Target, the PTS EIIA type-1 domain-containing protein from Lactobacillaceae: MMKLFQRKRTVTLAAPVNGMYVDLRKASETAITAGFAVEPMEGEIHAPIAGQITAVTAQTVTIAADFGCDYLVQIGDLTANLDDQVVNWQVAVGDAVSADVILANVSIDAIHAANQSALVTCGLIGKQAADFEISQTGLISQGNQLATLKIKA

Starting binder, a 70-residue minibinder: QKVKKYSPSNVLRLLRLVRKLPKKERRQNLEVAKEQGIAPELAEAESDEELERLFEIKVERYEKLVKAQQ

This is the structural model for those sequences.
């Protein structure tokens, strides 16, 4: 049985919010190399993966997780310059988070009133995945295991 | 899953997106929307004609709610 070998560097990402799946290639400009976006139905954004928060900017957080891999959660388009009245992070650098904990409260209506993107984009940064699969498209529910990545050795 | 209250503008955007999907995908998305407590009567439509009528009614209702909040 090849069970140990097959699971050695496999990572799953959960949907961070209820909303419509958007293919990463159609999402906002991003540093994410493998991942997805969600057009959110609500502003309560949850962690797609467990790890430690290593960076927080106005519109992003970075989660350091297994295999020395970093994951980004990006709110909207970085050129929109959304501020802390619109994107309210509930985490700080140094925090340990489990999957599905709340990362941010986002004022979706304010973003849309300004004709800006509210897409929540999640995924791997800093390296390429060896393989990447999406398990569901269309309207998705927060917490569903949405993406599976394989990480190069 | 708990039913959540969504802002009228978010529901309106979702209804417009789902309405434009191919019929098979549209039905599948309406079942997920029902589970999320969003316009559950759309998933219960017995025909495409009934579904389109219900979409029109719901979109108009939410358009009015969005305007009322401005």
């Amino acid at each position: 049985m090849m069970k140990l070998f097959q699971r050695k560097r496999t990572v799953t990402l959960a949907a961070p919010v209820n909303g419509m799946y958007v293919d990463l290639r159609k999402a906002s400009e991003t540093a994410i190399t493998a991942g997805f976006a969600v057009e959110p139905m609500e502003g309560e954004i949850h962690a797609p993966i467990a790890g430690q928060i290593t960076a927080v900017t106005a519109q992003t957080v970075t989660i350091a997780a297994d295999f020395g891999c970093d994951y980004l959660v990006q709110i909207g388009d970085l050129t929109a310059n959304l501020d802390d009245q619109v994107v309210n992070w509930q985490v700080a650098v140094g925090d340990a988070v489990s999957a599905d904990v709340i990362l941010a409260n986002v004022s979706i209506d304010a973003i849309h009133a300004a004709n800006q993107s509210a897409l929540v984009t999640c995924g791997l940064i800093g390296k390429q995945a060896a393989d990447f699969e999406i398990s569901q498209t269309g309207l998705i529910s927060q917490g569903n295991q949405l993406a599976t990545l394989k990480i190069k050795a | 899953q708990k039913v959540k209250k969504y802002s009228p503008s978010n529901v309106l955007r979702l209804l417009r997106l789902v309405r434009k999907l191919p019929k098979k995908e549209r039905r599948q998305n309406l079942e997920v929307a029902k589970e999320q407590g969003i316009a559950p009567e759309l998933a219960e439509a017995e025909s495409d004609e009934e579904l389109e009528r219900l979409f029109e009614i719901k979109v108009e209702r939410y358009e009015k709610l969005v305007k009322a909040q401005q």

The site on the target combines the hydrophobic side chains of Met20, Met41, Ile108 and Leu139 with the polar Asn18, His112 and Ser141 and the acidic Glu39, Glu42 and Asp109. Much of it lies in loops, with Met20 and Glu39 on strands and Ile108, Asp109 and His112 on a helix. The starting binder, our initial working design, meets it with its N-terminal loop and first two helices. All structures and outcomes here are predictions from a structural model, plausible but untested by experiment.

## Step 1: Y6F

Y6F is predicted to be severely damaging. In the binder's N-terminal loop, Tyr6 hydrogen-bonds to target Asn18 and rests against Met41 and Glu42. Phenylalanine keeps the ring without the hydroxyl, and the model can no longer place the binder reliably. A purely nonpolar ring may suit this partly polar spot poorly.

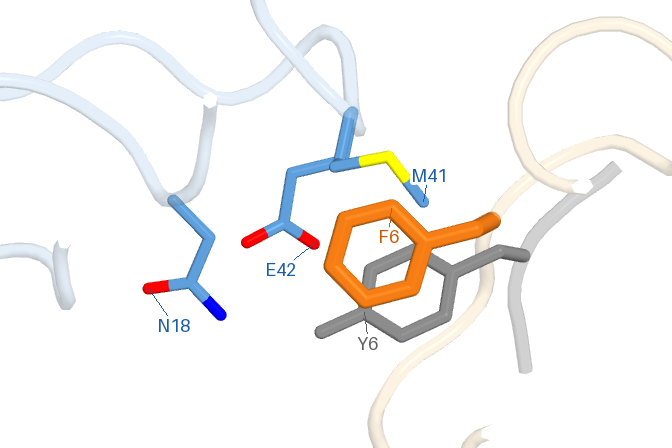
Y6F overlaid on the earlier pose near target Asn18, Met41 and Glu42, with the old side chain gray, the new one orange and target residues blue. Here and below, any dashes link polar atoms that lie close in one sampled model; the text counts only contacts that most of the models share.

## Step 2: Q1Y and N10L

Together, Q1Y and N10L are predicted to be deleterious. The binder's terminal Gln1 has no lasting contact, while Asn10 in helix 1 lies against target Met41. The variant has no dependable binding mode. Leucine may crowd that spot, though the two substitutions cannot be separated.

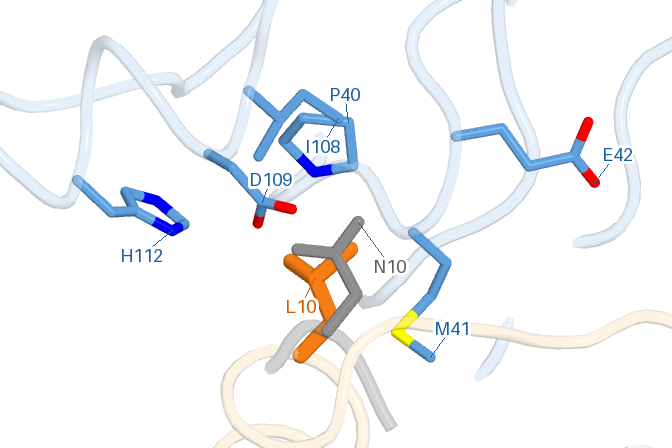
N10L near target Met41, Ile108 and Asp109.

## Step 3: N29K and I38E

The pair N29K and I38E is predicted to be highly damaging. Asn29 in binder helix 2 hydrogen-bonds to the backbone of target Leu139, and the loop residue Ile38 grazes target Met41. Docking becomes uncertain, perhaps because lysine cannot reproduce the short amide's bond, or because glutamate brings charge beside a methionine.

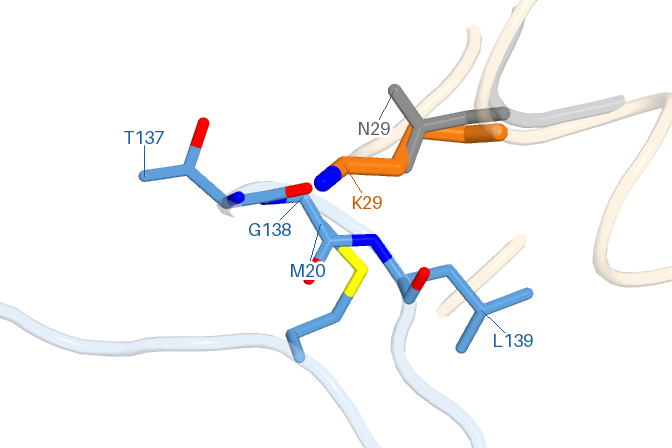
N29K overlaid on the earlier pose near target Met20, Gly138 and Leu139.

## Step 4: Q1N

Q1N is predicted to be neutral. Neither amide holds a contact with the target from the binder's N-terminus, so shortening the side chain probably matters little. The starting binder remains the working design.

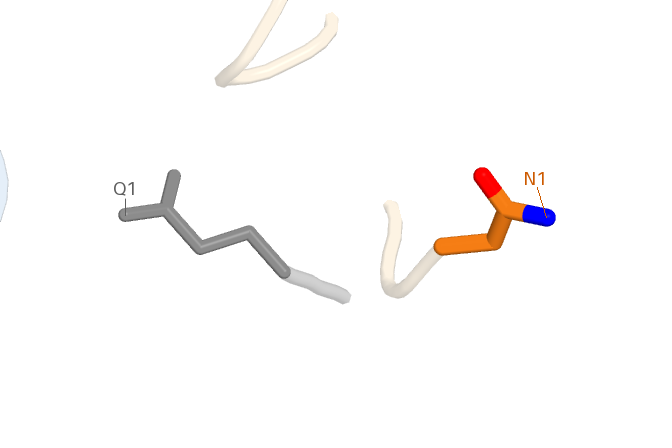
Q1N with the old binder overlaid on the new pose and no target residue near enough to draw.

## Step 5: L17R

L17R is predicted to be strongly advantageous. Leu17 in binder helix 1 lies against target Met20, and arginine keeps that contact with its long aliphatic stem. Its positive charge may complement the nearby target Glu39, but no salt bridge appears, so the contacts leave the gain unexplained. L17R enters the working design.

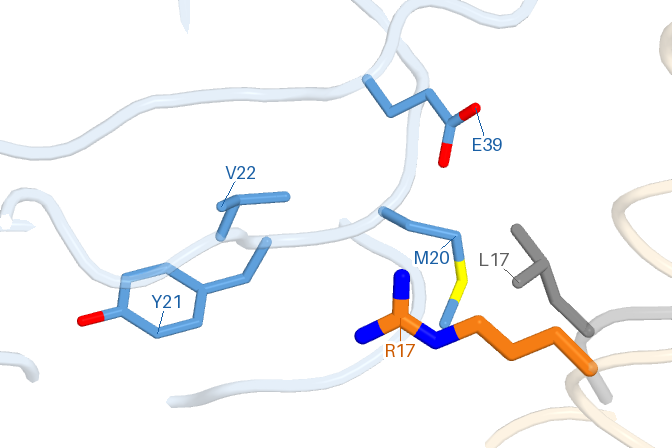
L17R near target Met20, Tyr21 and Glu39.

## Step 6: N10A and A33L

Combining N10A with A33L is predicted to be very deleterious. Binder Asn10, which by now also hydrogen-bonds to the backbone of target Met41, gives way to an alanine that keeps only the packing. In helix 2, Leu33 presses on target Leu139, which Ala33 only brushed.

Binder Ser9 gains a hydrogen bond to target His112, but Tyr6 loses its bond to Asn18, and Gln36 loses Leu139 and the Ile140 backbone. The added bulk may displace helix 2.

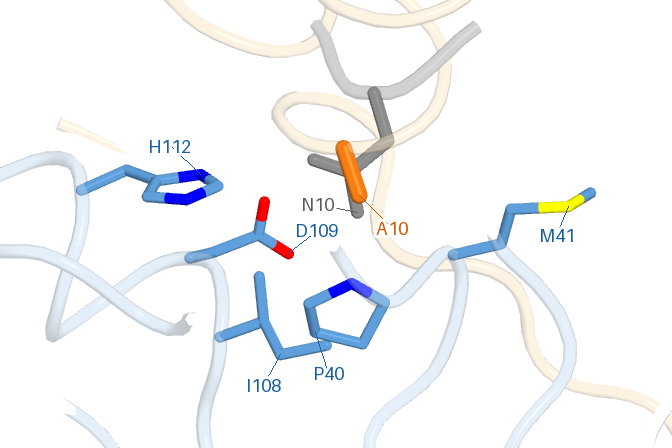
N10A near target Met41, Ile108 and His112.

## Step 7: Q36L

Q36L is predicted to be tolerated, with no real change. Gln36 in binder helix 2 lies against target Asn18 and Leu139 and hydrogen-bonds to Ser141 and the Ile140 backbone. Leucine keeps the packing without either bond, which suggests the bonds are dispensable. The working design retains glutamine.

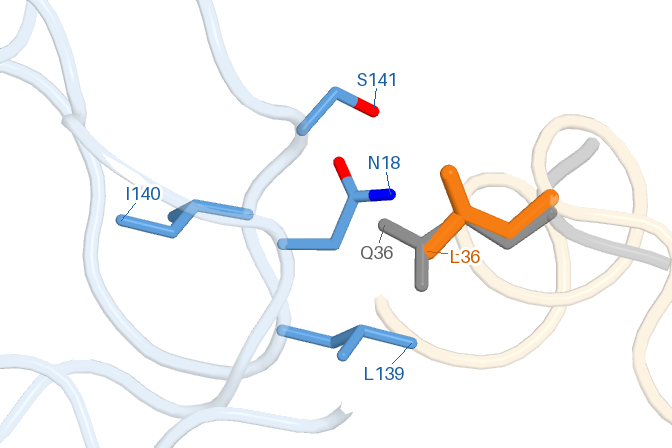
Q36L near target Asn18, Leu139, Ile140 and Ser141.

## Step 8: N10F and Q36M

N10F with Q36M is predicted to be severely deleterious. Both remove a hydrogen-bonding binder amide, one facing target Met41 and the other Ile140 and Ser141, and no convincing complex forms. Since position 36 accepts leucine, the large ring at position 10 is the likelier cause.

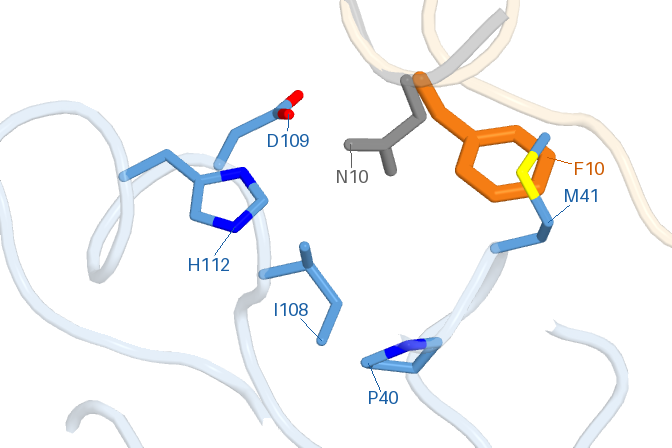
N10F overlaid on the earlier pose near target Met41, Ile108 and His112.

## Step 9: N10A and V59I

Paired with V59I, N10A is predicted to be beneficial. Binder Ala10 gives up the hydrogen bond to target Met41 but still packs there, while position 59 in helix 4 stays off the interface. Binder Ser7 now bonds backbone to backbone with Met41 and touches Ile108, and the Ser9 backbone bonds to target Asp109.

A smaller residue at position 10 may let this segment settle closer, although V59I could contribute. The result also points to A33L as the problem in step 6. Both N10A and V59I are carried forward.

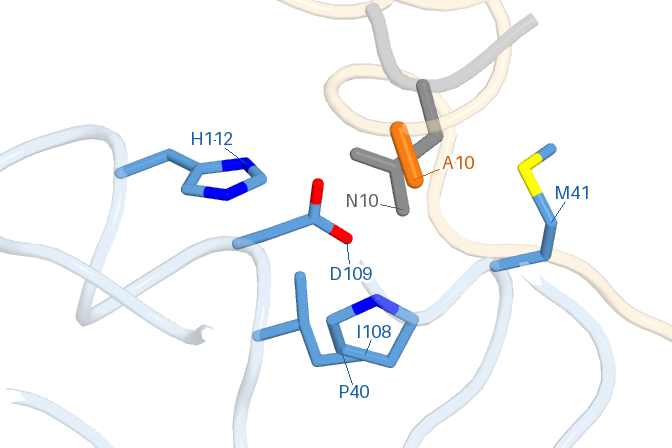
N10A near target Pro40, Met41, Ile108 and Asp109.

## Step 10: V32F and Q36L

V32F plus Q36L is predicted to be strongly damaging. In binder helix 2, Val32 touches target Leu139, and phenylalanine extends to Ile140 as well, while Leu36 keeps only Leu139. Binder Arg17 gains a bond to the target's Tyr21 backbone, but Leu14 leaves Leu139 and Tyr6 loses its bond to Asn18. Q36L alone was neutral, so the ring probably pushes the helices out of place.

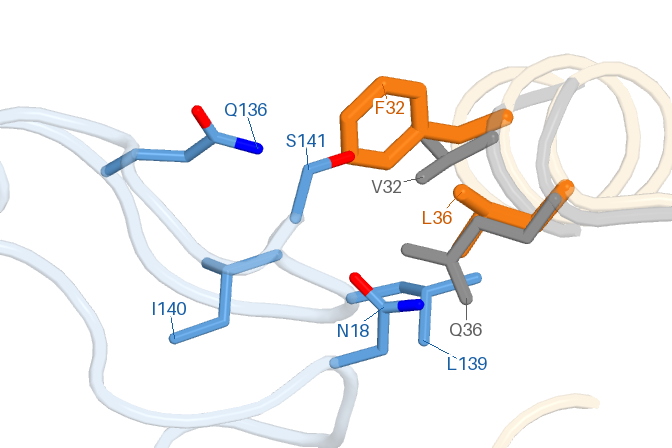
V32F and Q36L near target Asn18, Leu139, Ile140 and Ser141.

## Step 11: R13Y

R13Y is predicted to be highly deleterious. Arg13 in binder helix 1 lies along target His112, whereas tyrosine leans on Glu39 instead, and binder Tyr6 loses its bond to Asn18. A rigid, uncharged ring seems a poor replacement for a flexible cation on this acidic surface.

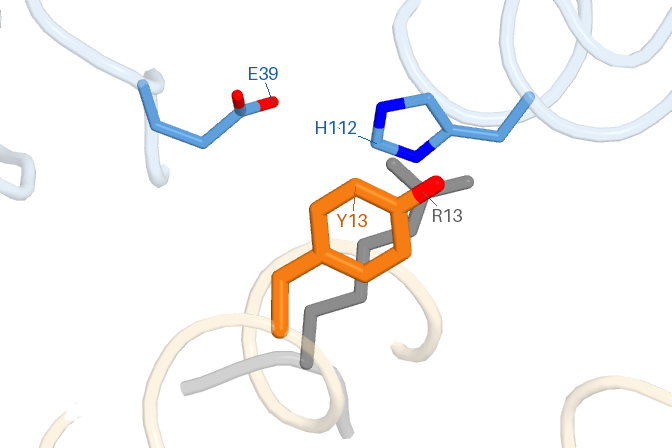
R13Y near target Glu39 and His112.

## Step 12: V32W and Q69R

Introducing V32W and Q69R is predicted to be very damaging. Binder Trp32 reaches beyond target Leu139 to Asn18 and Ile140 and hydrogen-bonds to Ser141. In helix 4, Arg69 turns a glancing contact with target Asp109 into a salt bridge, and Arg13 forms another with Glu39.

Yet binder Leu14 leaves target Met20, and Asn29 trades its bond to the Leu139 backbone for simple packing. As with phenylalanine, bulk at position 32 may unseat existing contacts, though Q69R could share the blame.

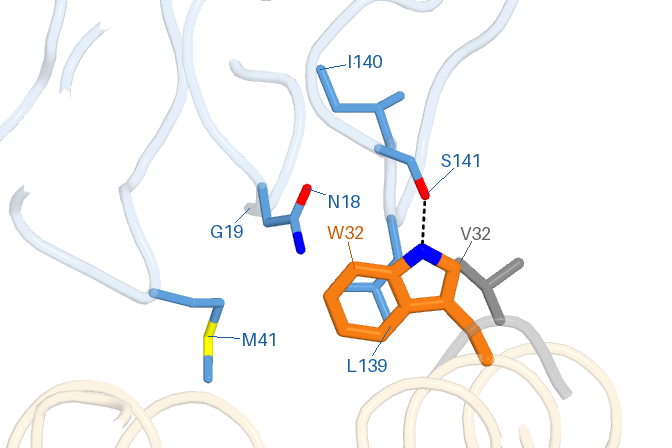
V32W near target Asn18, Leu139, Ile140 and Ser141.

## Step 13: A10L and L14I

A10L alongside L14I is predicted to be severely damaging. In binder helix 1, Ala10 sits against target Met41, and Leu14 spans Met20, Met41 and Leu139. The variant finds no reliable placement, like the others with a large residue at position 10. Isoleucine's branching near the backbone may also spoil the fit at position 14.

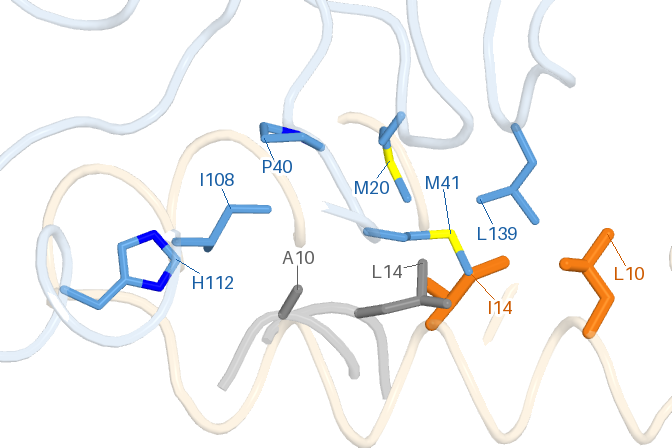
A10L and L14I near target Met20, Met41 and Leu139.

## Step 14: Y6Q and E63K

Y6Q together with E63K is predicted to be advantageous. Binder Gln6 lacks tyrosine's bond to target Asn18 and only skims Met41 and Glu42. Position 63 in helix 4 has no persistent contact either way, while binder Arg13 gains a hydrogen bond to target His112.

The Asn18 bond is therefore not essential, and the contrast with phenylalanine may reflect a preference for polarity at position 6. Added positive charge could also suit the acidic site, so neither substitution takes sole credit. Both join the working design.

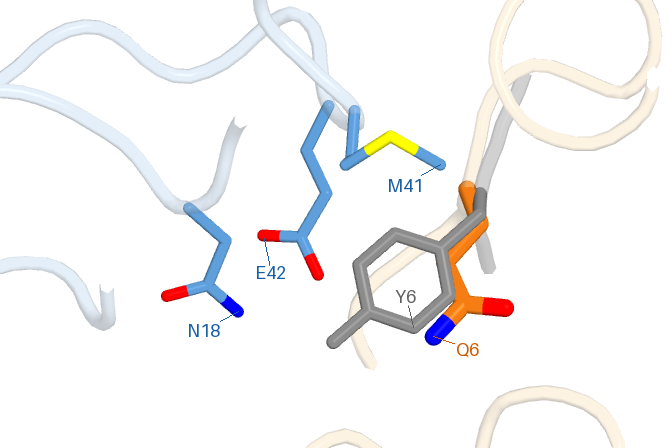
Y6Q near target Asn18, Met41 and Glu42.

## Step 15: R13Q and Q36F

The combination of R13Q and Q36F is predicted to be strongly deleterious. Binder Gln13 touches target Glu39 and His112 without arginine's hydrogen bond. Phe36 lies against target Asn18, Met41 and Ser141, giving up Leu139 and both hydrogen bonds. Helix 1 gains some packing, but binder Gln69 leaves target Asp109. Lost charge, added bulk or both may be responsible.

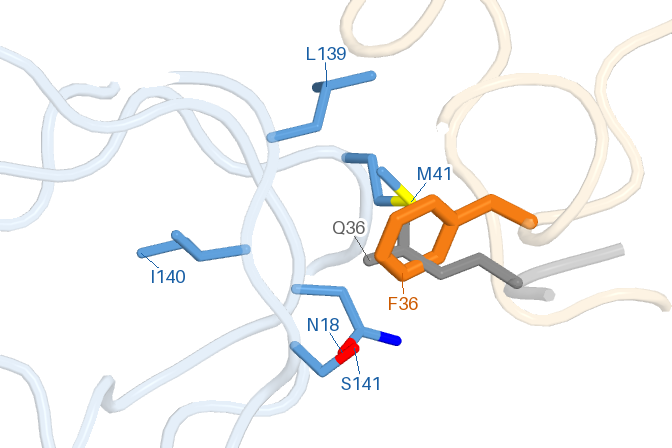
Q36F near target Asn18, Met41, Leu139 and Ser141.

## Step 16: K4E and R13Y

K4E with R13Y is predicted to be highly damaging. Binder Lys4, in the N-terminal loop, touches target Glu42, and Arg13 bonds to His112. Neither replacement holds a contact, although binder Lys5 takes over at Glu42. R13Y was already harmful alone, so any repulsion between the glutamates remains conjecture.

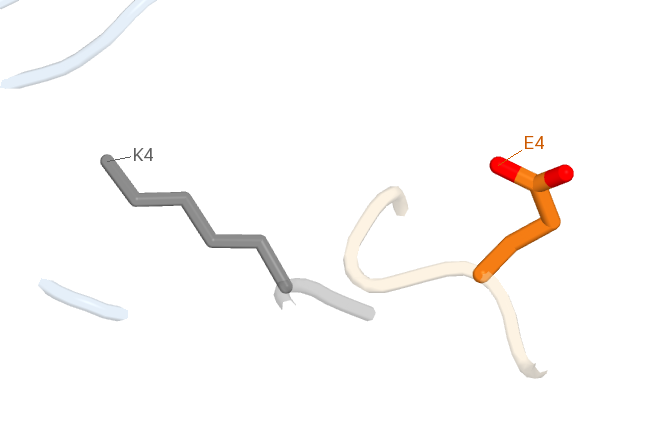
K4E with the old binder overlaid on the new pose and no target residue near enough to draw.

## Step 17: S7R

S7R is predicted to be severely deleterious. Ser7, just before binder helix 1, hydrogen-bonds to target Asp109 and the Met41 backbone and touches Ile108. Arginine keeps Ile108 and forms a salt bridge with Asp109, while binder Arg13 and Arg17 pair with target Glu39. However, the Met41 bond disappears, as do binder Ser9's bonds to Asp109 and His112. The long side chain probably disrupts a close-fitting network that salt bridges cannot replace.

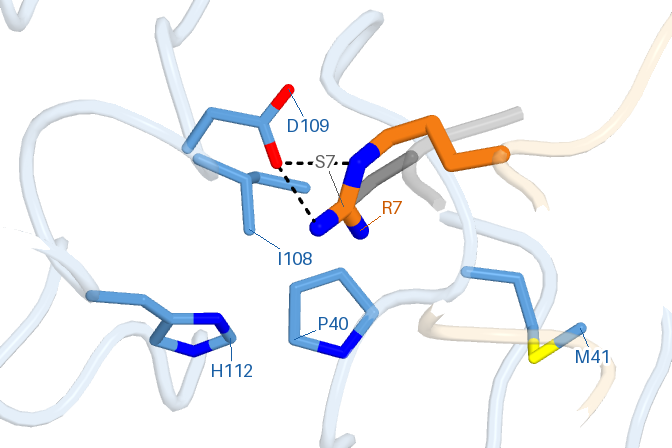
S7R near target Met41, Ile108, Asp109 and His112.

## What the target wants

The best design comes from step 14 and carries Y6Q, N10A, L17R, V59I and E63K. It is predicted to be far better than the start, with a confidently modelled interface.

Final binder: QKVKKQSPSAVLRLLRRVRKLPKKERRQNLEVAKEQGIAPELAEAESDEELERLFEIKIERYKKLVKAQQ

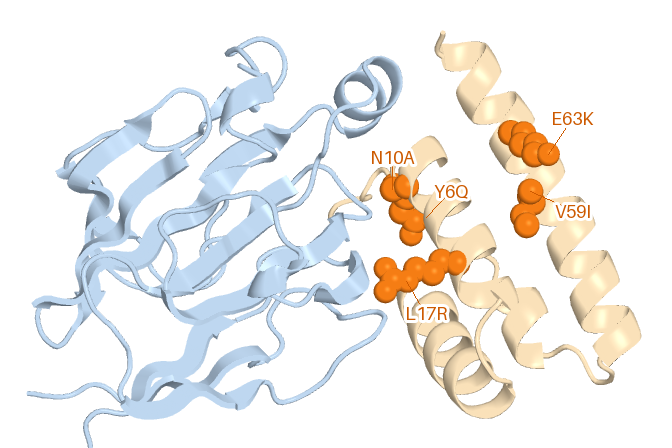
The final complex, with the target pale blue, the binder pale orange and side chains that differ from the start as orange spheres.

The predictions favor small binder residues around the start of helix 1: Ser7 and Ser9 to hydrogen-bond with target Asp109, His112 and the Met41 backbone, and Ala10 against Met41. Binder Leu14 supplies the hydrophobic center across target Met20, Met41 and Leu139. It is flanked by Arg13 at target His112 and by Arg17 at Met20, the clearest gain from a single substitution.

On binder helix 2, they favor Asn29 bonded to the target's Leu139 backbone, compact Val32 and Ala33, and glutamine or leucine at position 36. Position 6 appears to prefer a polar side chain, and the binder's Lys4 remains beside target Glu42.

They argue against bulk at binder positions 7, 10, 32 and 33, phenylalanine at 6 and replacing Arg13, although several of these were tried only in pairs. Extra packing or salt bridges bring no predicted benefit when they displace the close contacts with target Met20, Met41, Asp109 and Leu139.